Mutating a minibinder against a cyanobacterial PadR-like transcriptional regulator

Target sequence: MALAHAILSVLINSPCSGYDLAKRFDQSVEGSVGFFWEASFQQIYRELNRLEEKGWLQAEKVLQENRPDKKIYSVTDSGKQQLCDWIVEAETATPLKNDLLVKLYAGYLVKRETIVSKLETHRREHHQRLAVYQEIEKKFFLKPQELPDDWKFKYVTLRCGIQSENAWLAWCDEMITFLSSPADTIDLKY

Starting binder: SEEEKEREIARLLNMSADLLIMMVAAGASSGRALRTRRRLLSLVSDVQETRSPEAIKRLRDFLT

The predicted pose of the binder on its target:
């Protein structure tokens, strides 16, 4: 996903300053944002300038007491059209990179307990993520069919996260059980 | 005014939801990301339940 489209998606319903936007990409989404959405303050401001030059964003100066003036960015009609054009474009398959799966593929080379421990660690992490997603659902999405359309699509995104975490948890449980079953003993050095 | 207060609450809650859903879409998984999400959800709850100037200020400070 290009940084430009992520910026347009955020700003279309929530105009904000470049500083506020950069915080969303740099500080609030550590780790996972770094794969697709990681951007430094410099990258965010450079992209904001580029999008403004293209006429996809516009900026309004807002006076602030006891602070320098700041620019509030919003998406123009042209910027909205560009985002819509991008949304209707077909997606190409993205390569799946997952170090855990590679480690499991070769996992027979180490002690079984080591592999089970890895699965248990991932299970705890997925459980924690699921709990957060479920709290979001309770706070914002109690009656999703009654929500405005933009919020319905936030709900669609959240449900993908919830279902993905449930799938990870089910897989972890199944494989921990599978690998903890009695089997022929093999002495391994790890 | 009360009207200005309600507009500010709505703005802050919309920003909070956008940020949380972006974190879901990005699949953020670190311990720091989880603590940040929990902190944000707690601040949202305080505003939703109390609507106090103190709760609003804490949420605003976190988001800005």
């Amino acid at each position: 996903m290009a940084l430009a489209h992520a910026i347009l998606s955020v700003l279309i319903n929530s105009p904000c300053s470049g500083y506020d936007l950069a915080k969303r990409f740099d500080q609030s989404v550590e780790g996972s944002v770094g794969f697709f959405w990681e951007a430094s303050f410099q990258q965010i401001y450079r992209e904001l300038n580029r999008l403004e030059e293209k006429g996809w964003l516009q900026a309004e100066k807002v006076l602030q007491e006891n602070r320098p003036d700041k620019k509030i960015y919003s998406v123009t009609d042209s910027g909205k059209q560009q985002l819509c054009d991008w949304i209707v474009e077909a997606e190409t398959a993205t390569p799946l990179k997952n170090d855990l799966l590679v480690k499991l593929y070769a996992g027979y080379l180490v002690k079984r307990e080591t592999i089970v421990s890895k699965l248990e660690t991932h299970r705890r992490e997925h459980h924690q993520r699921l709990a957060v997603y479920q709290e979001i659902e309770k706070k914002f999405f109690l009656k999703p069919q009654e929500l405005p359309d933009d919020w319905k699509f936030k709900y669609v995104t959240l449900r993908c996260g919830i279902q993905s975490e449930n799938a990870w948890l089910a897989w972890c449980d199944e494989m921990i059980t599978f690998l903890s079953s009695p089997a022929d003993t093999i002495d391994l050095k790890y | 005014s009360e009207e200005e207060k309600e507009r500010e609450i709505a703005r802050l809650l919309n920003m909070s939801a956008d940020l949380l859903i972006m974190m879901v879409a990005a699949g953020a998984s670190s311990g720091r990301a989880l603590r940040t999400r929990r902190r944000l959800l707690s601040l949202v709850s305080d505003v939703q339940e109390t609507r106090s100037p103190e709760a609003i200020k804490r949420l605003r400070d976190f988001l800005t």

All structures and binding effects here are model predictions, and experiments might show something different.

1. Q: The starting binder is the first reference, the best design so far. What happens when its Leu20, resting against target Ile136, goes to Val and its loop residue Gly27, with no steady contact, goes to Ser? A: Predicted affinity is lower, so the reference stands. The complex cannot be modelled reliably; perhaps valine is too short, or the loop needs glycine's flexibility.

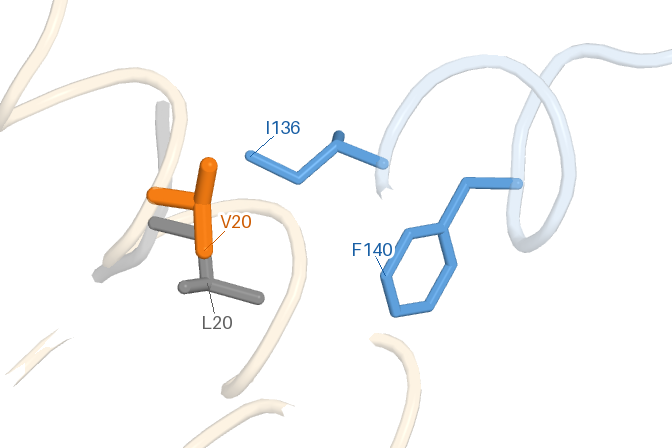
Binder Leu20 to Val near Ile136 and Phe140, with the old side chain gray, the new one orange and target residues blue. The close-ups each come from a single predicted structure, whose polar contacts are dashed; the text counts only contacts that most of the models share.

2. Q: Binder Leu19 has no lasting contact, while Leu34 meets target Gln128. How do Leu19 to Ile and Leu34 to Met fare? A: The modelled interaction gets stronger, making this the reference. Ile19 finds target Val33, Met34 adds target Arg129, and binder Gln48 hydrogen-bonds to the target's Lys139 backbone. Either mutation could help by extending the packing.

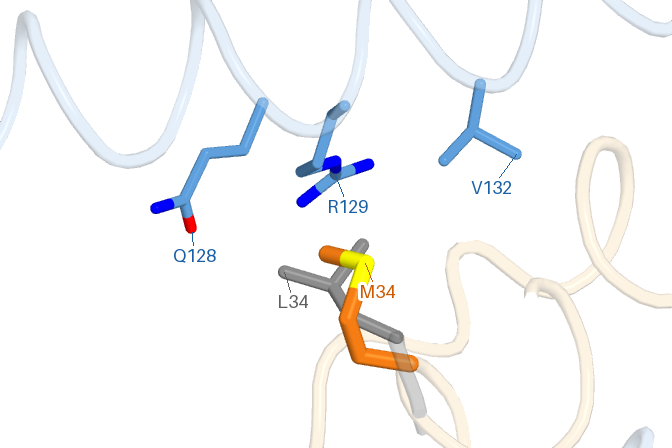
Leu34 to Met beside target Gln128, Arg129 and Val132.

3. Q: Binder Leu20 touches target Ile136, and Leu41 touches target Glu135, Ile136 and Lys139. What about Leu20 to Ile with Leu41 to Phe? A: Predicted affinity is far lower, and both are dropped. No dependable binding arrangement emerges. Both residues stay hydrophobic, so shape may be the problem.

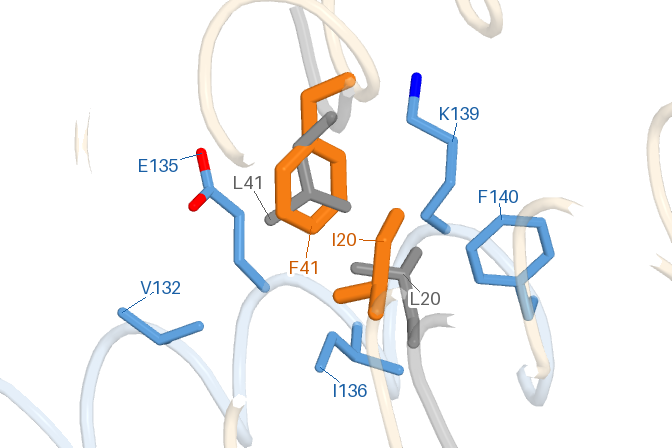
Leu20 to Ile and Leu41 to Phe around target Glu135, Ile136 and Lys139.

4. Q: Binder Ile21 contacts target Phe141, Lys154, Thr157 and Leu158; Arg37 lies on target Val132, near the like-charged Arg129. What follows from Ile21 to Thr and Arg37 to His? A: Predicted affinity hardly moves, and the reference stays. Thr21 keeps only Phe141 and Lys154, while His37 retains Val132. Relief from repulsion may offset the lost packing.

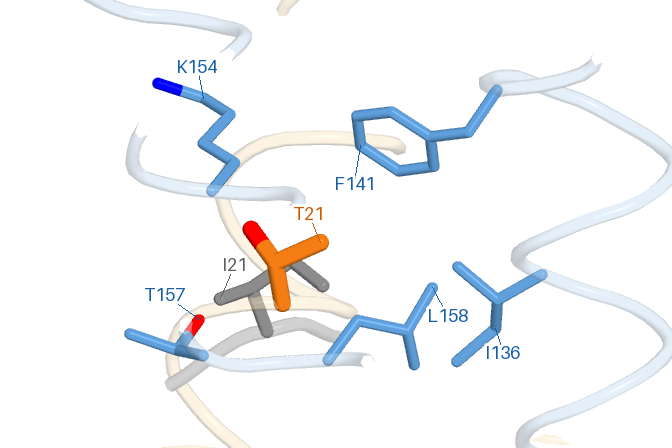
Ile21 to Thr among target Phe141, Lys154, Thr157 and Leu158.

5. Q: Binder Met22 leans on target Phe36, and Thr36 on target Val33. Do Met22 to Gln and Thr36 to Ala matter? A: The pair is predicted to be harmless, without displacing the reference. Gln22 touches target Phe35 and Phe36, and Ala36 still reaches Val33, which may explain the tolerance.

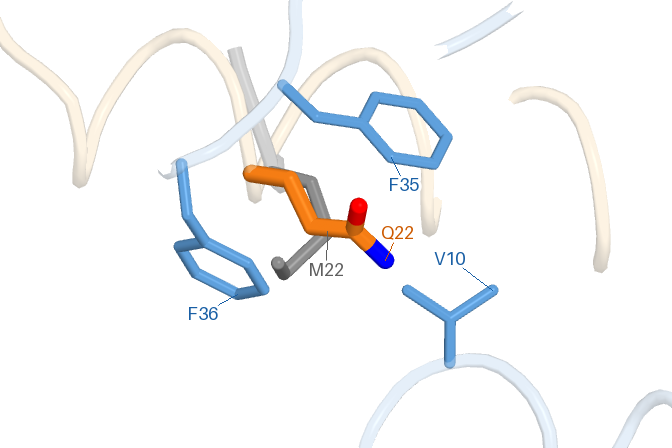
Met22 to Gln next to target Phe35 and Phe36.

6. Q: Binder Leu13 grazes target Phe140 and Trp151, while Arg32 lies against target Gln27 and hydrogen-bonds to its backbone. What do Leu13 to Ile and Arg32 to Glu do? A: The modelled interaction gets weaker, so neither is kept. Ile13 settles on Phe140, but Glu32 loses hold of the target, probably because glutamate cannot donate arginine's hydrogen bond.

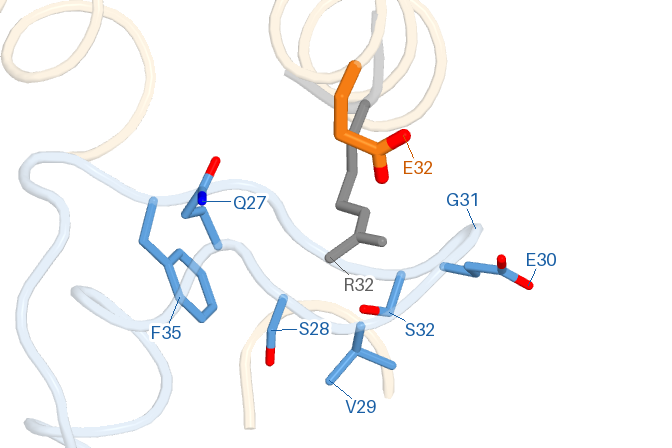
Arg32 to Glu by the target loop from Gln27 to Ser32.

7. Q: Binder Leu13 still skims target Phe140 and Trp151, and Arg37 sits on target Val132 near Arg129. What comes of Leu13 to Met with Arg37 to Met? A: Predicted affinity is much higher, and this becomes the reference. Met13 packs against Phe140; Met37 spans Val132 and target Tyr133. Added hydrophobic contact and the removal of a repelling charge plausibly both contribute, though neither mutation is tested alone.

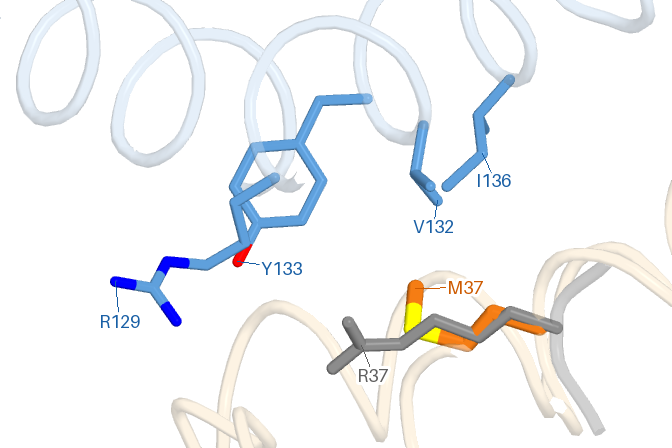
Arg37 to Met with target Arg129, Val132 and Tyr133.

8. Q: Binder Ile21 nestles among target Phe141, Lys154, Thr157 and Leu158, and Thr36 brushes target Ser32. What if Ile21 goes to Trp and Thr36 to Ala? A: This is predicted to be very harmful and is discarded. Trp21 keeps Lys154 and hydrogen-bonds to Thr157 but loses Phe141 and Leu158; Ala36 meets target Phe35. Since Ala36 is tolerated in trial 5, tryptophan's bulk is the likelier cause.

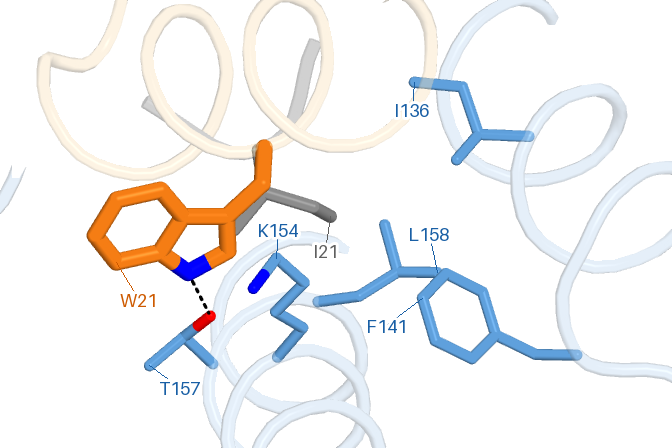
Ile21 to Trp amid target Phe141, Lys154, Thr157 and Leu158.

9. Q: Binder Leu20 now covers target Ile136 and Phe140, and Phe62 touches target Val33. Where do Leu20 to Asn and Phe62 to Met lead? A: The modelled interaction gets much weaker, leaving the reference in place. Asn20 holds only Ile136, binder Met13 also loses Phe140, and Met62 scarcely reaches Val33. A polar amide probably suits this hydrophobic patch poorly.

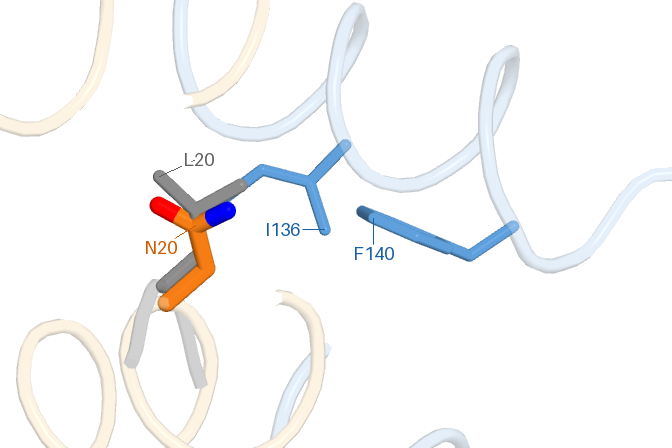
Leu20 to Asn facing target Ile136 and Phe140.

10. Q: Binder Arg38 rests on target Val132, and Phe62 on target Val33. What is the effect of Arg38 to His with Phe62 to Met? A: Predicted affinity is about the same, and neither carries forward. His38 keeps Val132, while Met62 makes no steady contact. Phe62 thus looks dispensable, pointing to Asn20 as the main liability in trial 9.

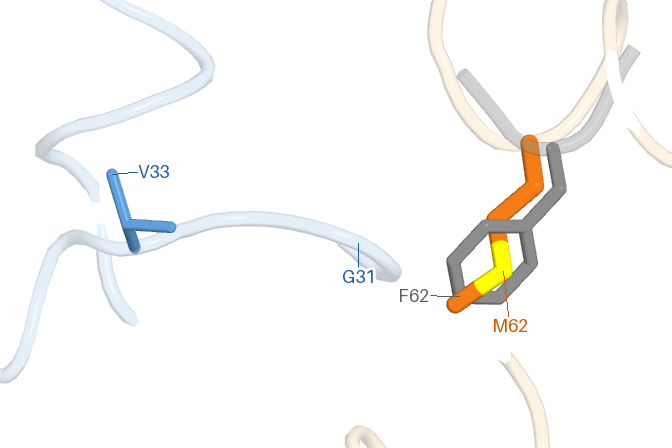
Phe62 to Met near target Gly31 and Val33.

11. Q: Binder Ala26 is in faint contact with target Trp37, and Glu54 has no stable partner on the target. How about Ala26 to Ser and Glu54 to Ala? A: The pair is predicted to be helpful and gives the new reference. Ser26 packs against Trp37 and hydrogen-bonds to the target's Phe35 backbone, so its hydroxyl may anchor that loop. Ala54 makes no lasting contact, though an indirect effect is possible.

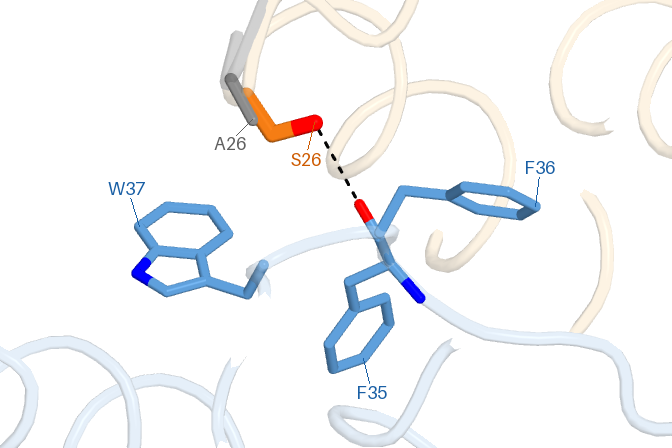
Ala26 to Ser alongside target Phe35, Phe36 and Trp37.

12. Q: Binder Ile21 sits among target Phe141, Lys154, Thr157 and Leu158, with Leu41 against target Glu135 and Ile136. How does the complex take Ile21 to Leu and Leu41 to Trp? A: Predicted affinity is far lower; the reference holds. The binder's placement becomes uncertain. As in trial 3, an aromatic ring may crowd position 41, but Leu21 could also fit badly.

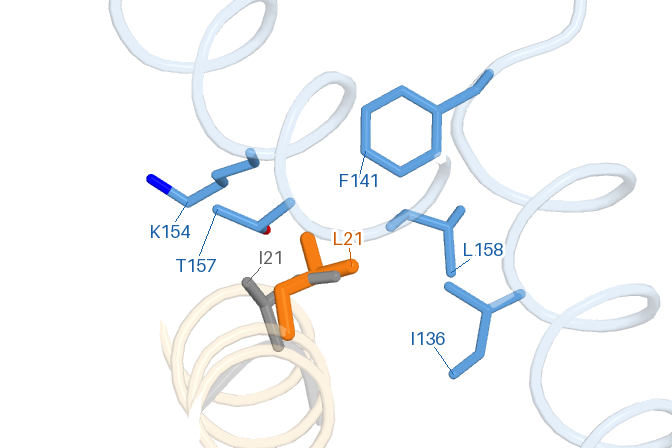
Ile21 to Leu surrounded by target Phe141, Lys154, Thr157 and Leu158.

13. Q: Binder Ala17 lies against target Phe140 and Trp151, and Val44 also meets Phe140. What happens with Ala17 to Gly and Val44 to Arg? A: The modelled interaction gets far weaker, and both are set aside. There is no trustworthy structure to inspect. Glycine may loosen the helix, while arginine brings a long, charged chain to a nonpolar contact.

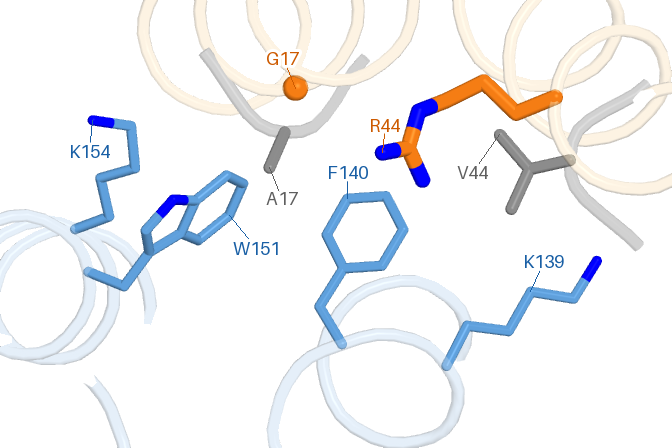
Ala17 to Gly and Val44 to Arg near target Phe140 and Trp151.

14. Q: Binder Asp18 forms a salt bridge with target Lys154, and Ala33 touches target Phe36. What results from Asp18 to Gln and Ala33 to Trp? A: The combination is predicted to be strongly harmful and is not kept. Neutral Gln18 only grazes Lys154 and other target residues, Trp33 finds no steady partner, and binder Ile19, Met23 and Ser26 lose contacts with target Phe35. Lost charge pairing and added bulk may both matter.

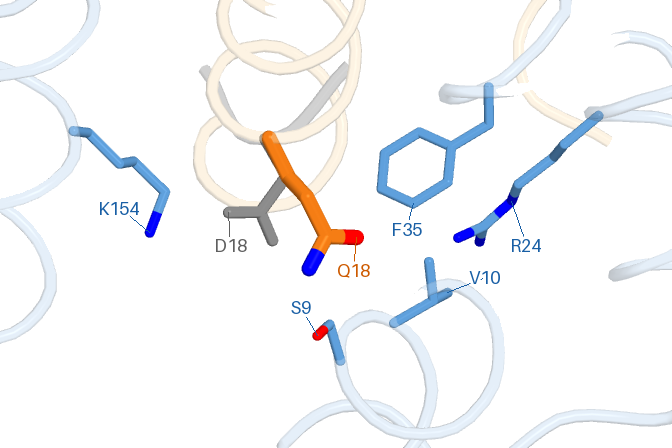
Asp18 to Gln with target Arg24, Phe35 and Lys154.

15. Q: With binder Asp18 bridging to target Lys154 and Ala33 on target Phe36, what about Asp18 to Lys and Ala33 to Phe? A: Predicted affinity is much lower, so the reference remains. Lys18 touches Lys154 without a salt bridge. Phe33 contacts target Gln27, Gly34 and Phe35, while binder Ala28, Arg32 and Thr36 lose Phe36, suggesting that the ring rearranges the loop's packing.

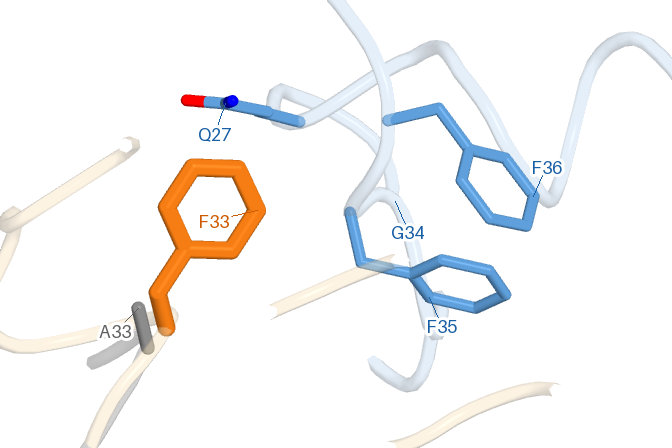
Ala33 to Phe beside target Gln27, Gly34, Phe35 and Phe36.

16. Q: Binder Ile19 contacts target Arg24, Val33 and Phe35, and Ala33 contacts target Phe36. What do Ile19 to Leu and Ala33 to Lys bring? A: The modelled interaction gets weaker, and both are dropped. Leu19 retains only Val33, which Lys33 merely brushes, and binder Ser26 loses its hydrogen bond. The loop seems to prefer isoleucine's shape at 19, a small residue at 33, or both.

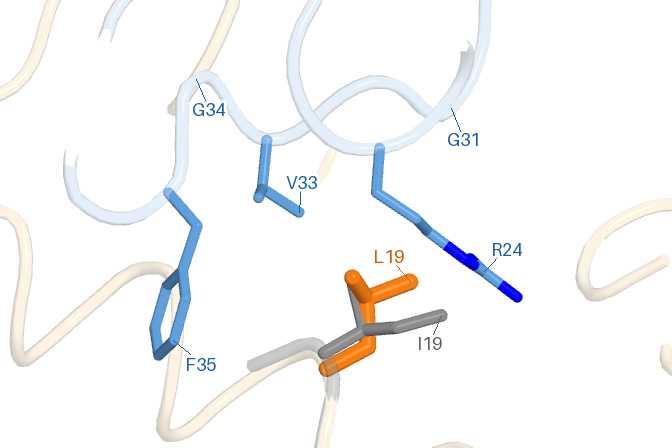
Ile19 to Leu near target Arg24, Val33 and Phe35.

17. Q: Binder Asn14 lies against target Trp151 and hydrogen-bonds to it; Ser45 hydrogen-bonds to target Lys139. How do Asn14 to Asp and Ser45 to Asp compare? A: Predicted affinity is lower, and the reference is unchanged. Asp14 preserves the Trp151 contacts. Asp45 gains a salt bridge with Lys139 but lies near target Glu135, whose like charge may outweigh that gain.

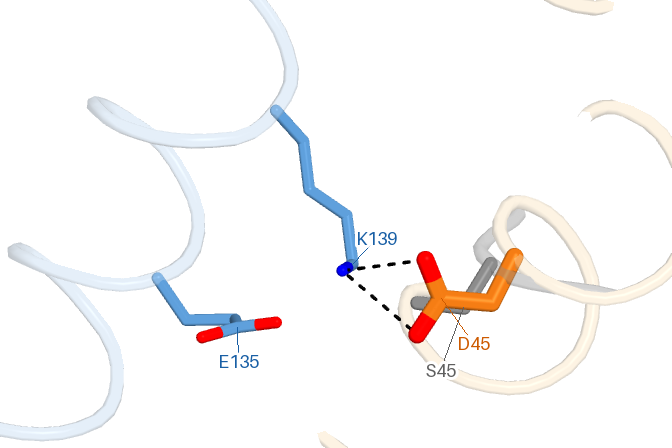
Ser45 to Asp with target Glu135 and Lys139.

18. Q: Binder Asp18 pairs with target Lys154, and Ser45 hydrogen-bonds to target Lys139. What follows from Asp18 to Glu and Ser45 to Ala? A: This is predicted to be harmful and is left out. Glu18 and Ala45 only skim their lysines. Alanine lacks the hydroxyl, and the salt bridge apparently depends on side-chain length as well as charge.

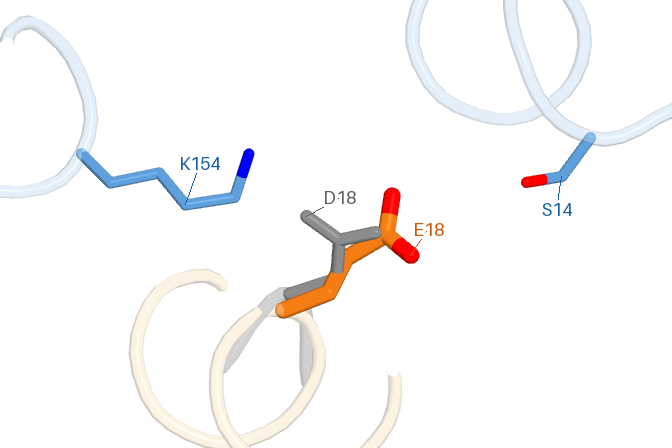
Asp18 to Glu near target Ser14 and Lys154.

The best design comes from trial 11 and carries Leu13 to Met, Leu19 to Ile, Ala26 to Ser, Leu34 to Met, Arg37 to Met and Glu54 to Ala. Its interface is confidently modelled, and its predicted affinity is far higher than the starting binder's.

Final binder: SEEEKEREIARLMNMSADILIMMVASGASSGRAMRTMRRLLSLVSDVQETRSPAAIKRLRDFLT

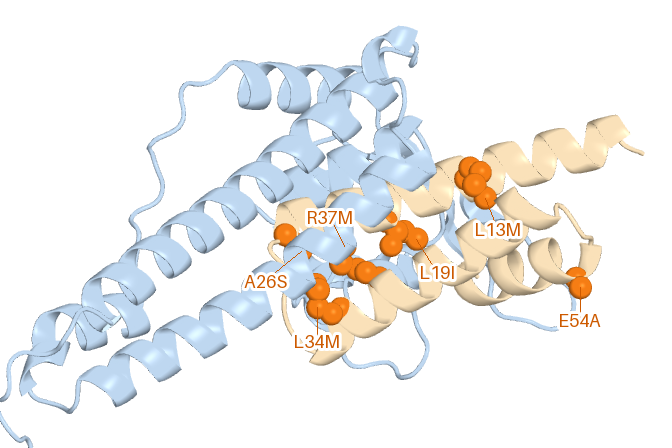
The whole final complex, with the target pale blue, the binder pale orange and side chains that differ from the start as orange spheres.

What does this target want? With the caution that every mutation comes paired with another, the predictions favor well-fitted nonpolar side chains. Binder Met13, Ala17, Leu20, Leu41 and Val44 cover the target patch formed by Ile136, Phe140 and Trp151, while binder Ile21 fits by target Phe141 and Leu158. Near target Arg129, uncharged methionines suit binder positions 34 and 37.

Against the target loop from Val33 to Trp37, the predictions favor binder Ile19, a hydroxyl at 26 and a small residue at 33. Polar contacts worth keeping join binder Asp18 to target Lys154, Ser45 to target Lys139 and Arg32 to the target's Gln27 backbone. They argue against aromatic bulk at binder positions 21, 33 and 41, replacing Leu20 or Asp18 even with close relatives, and placing like charges beside target Arg129 or Glu135.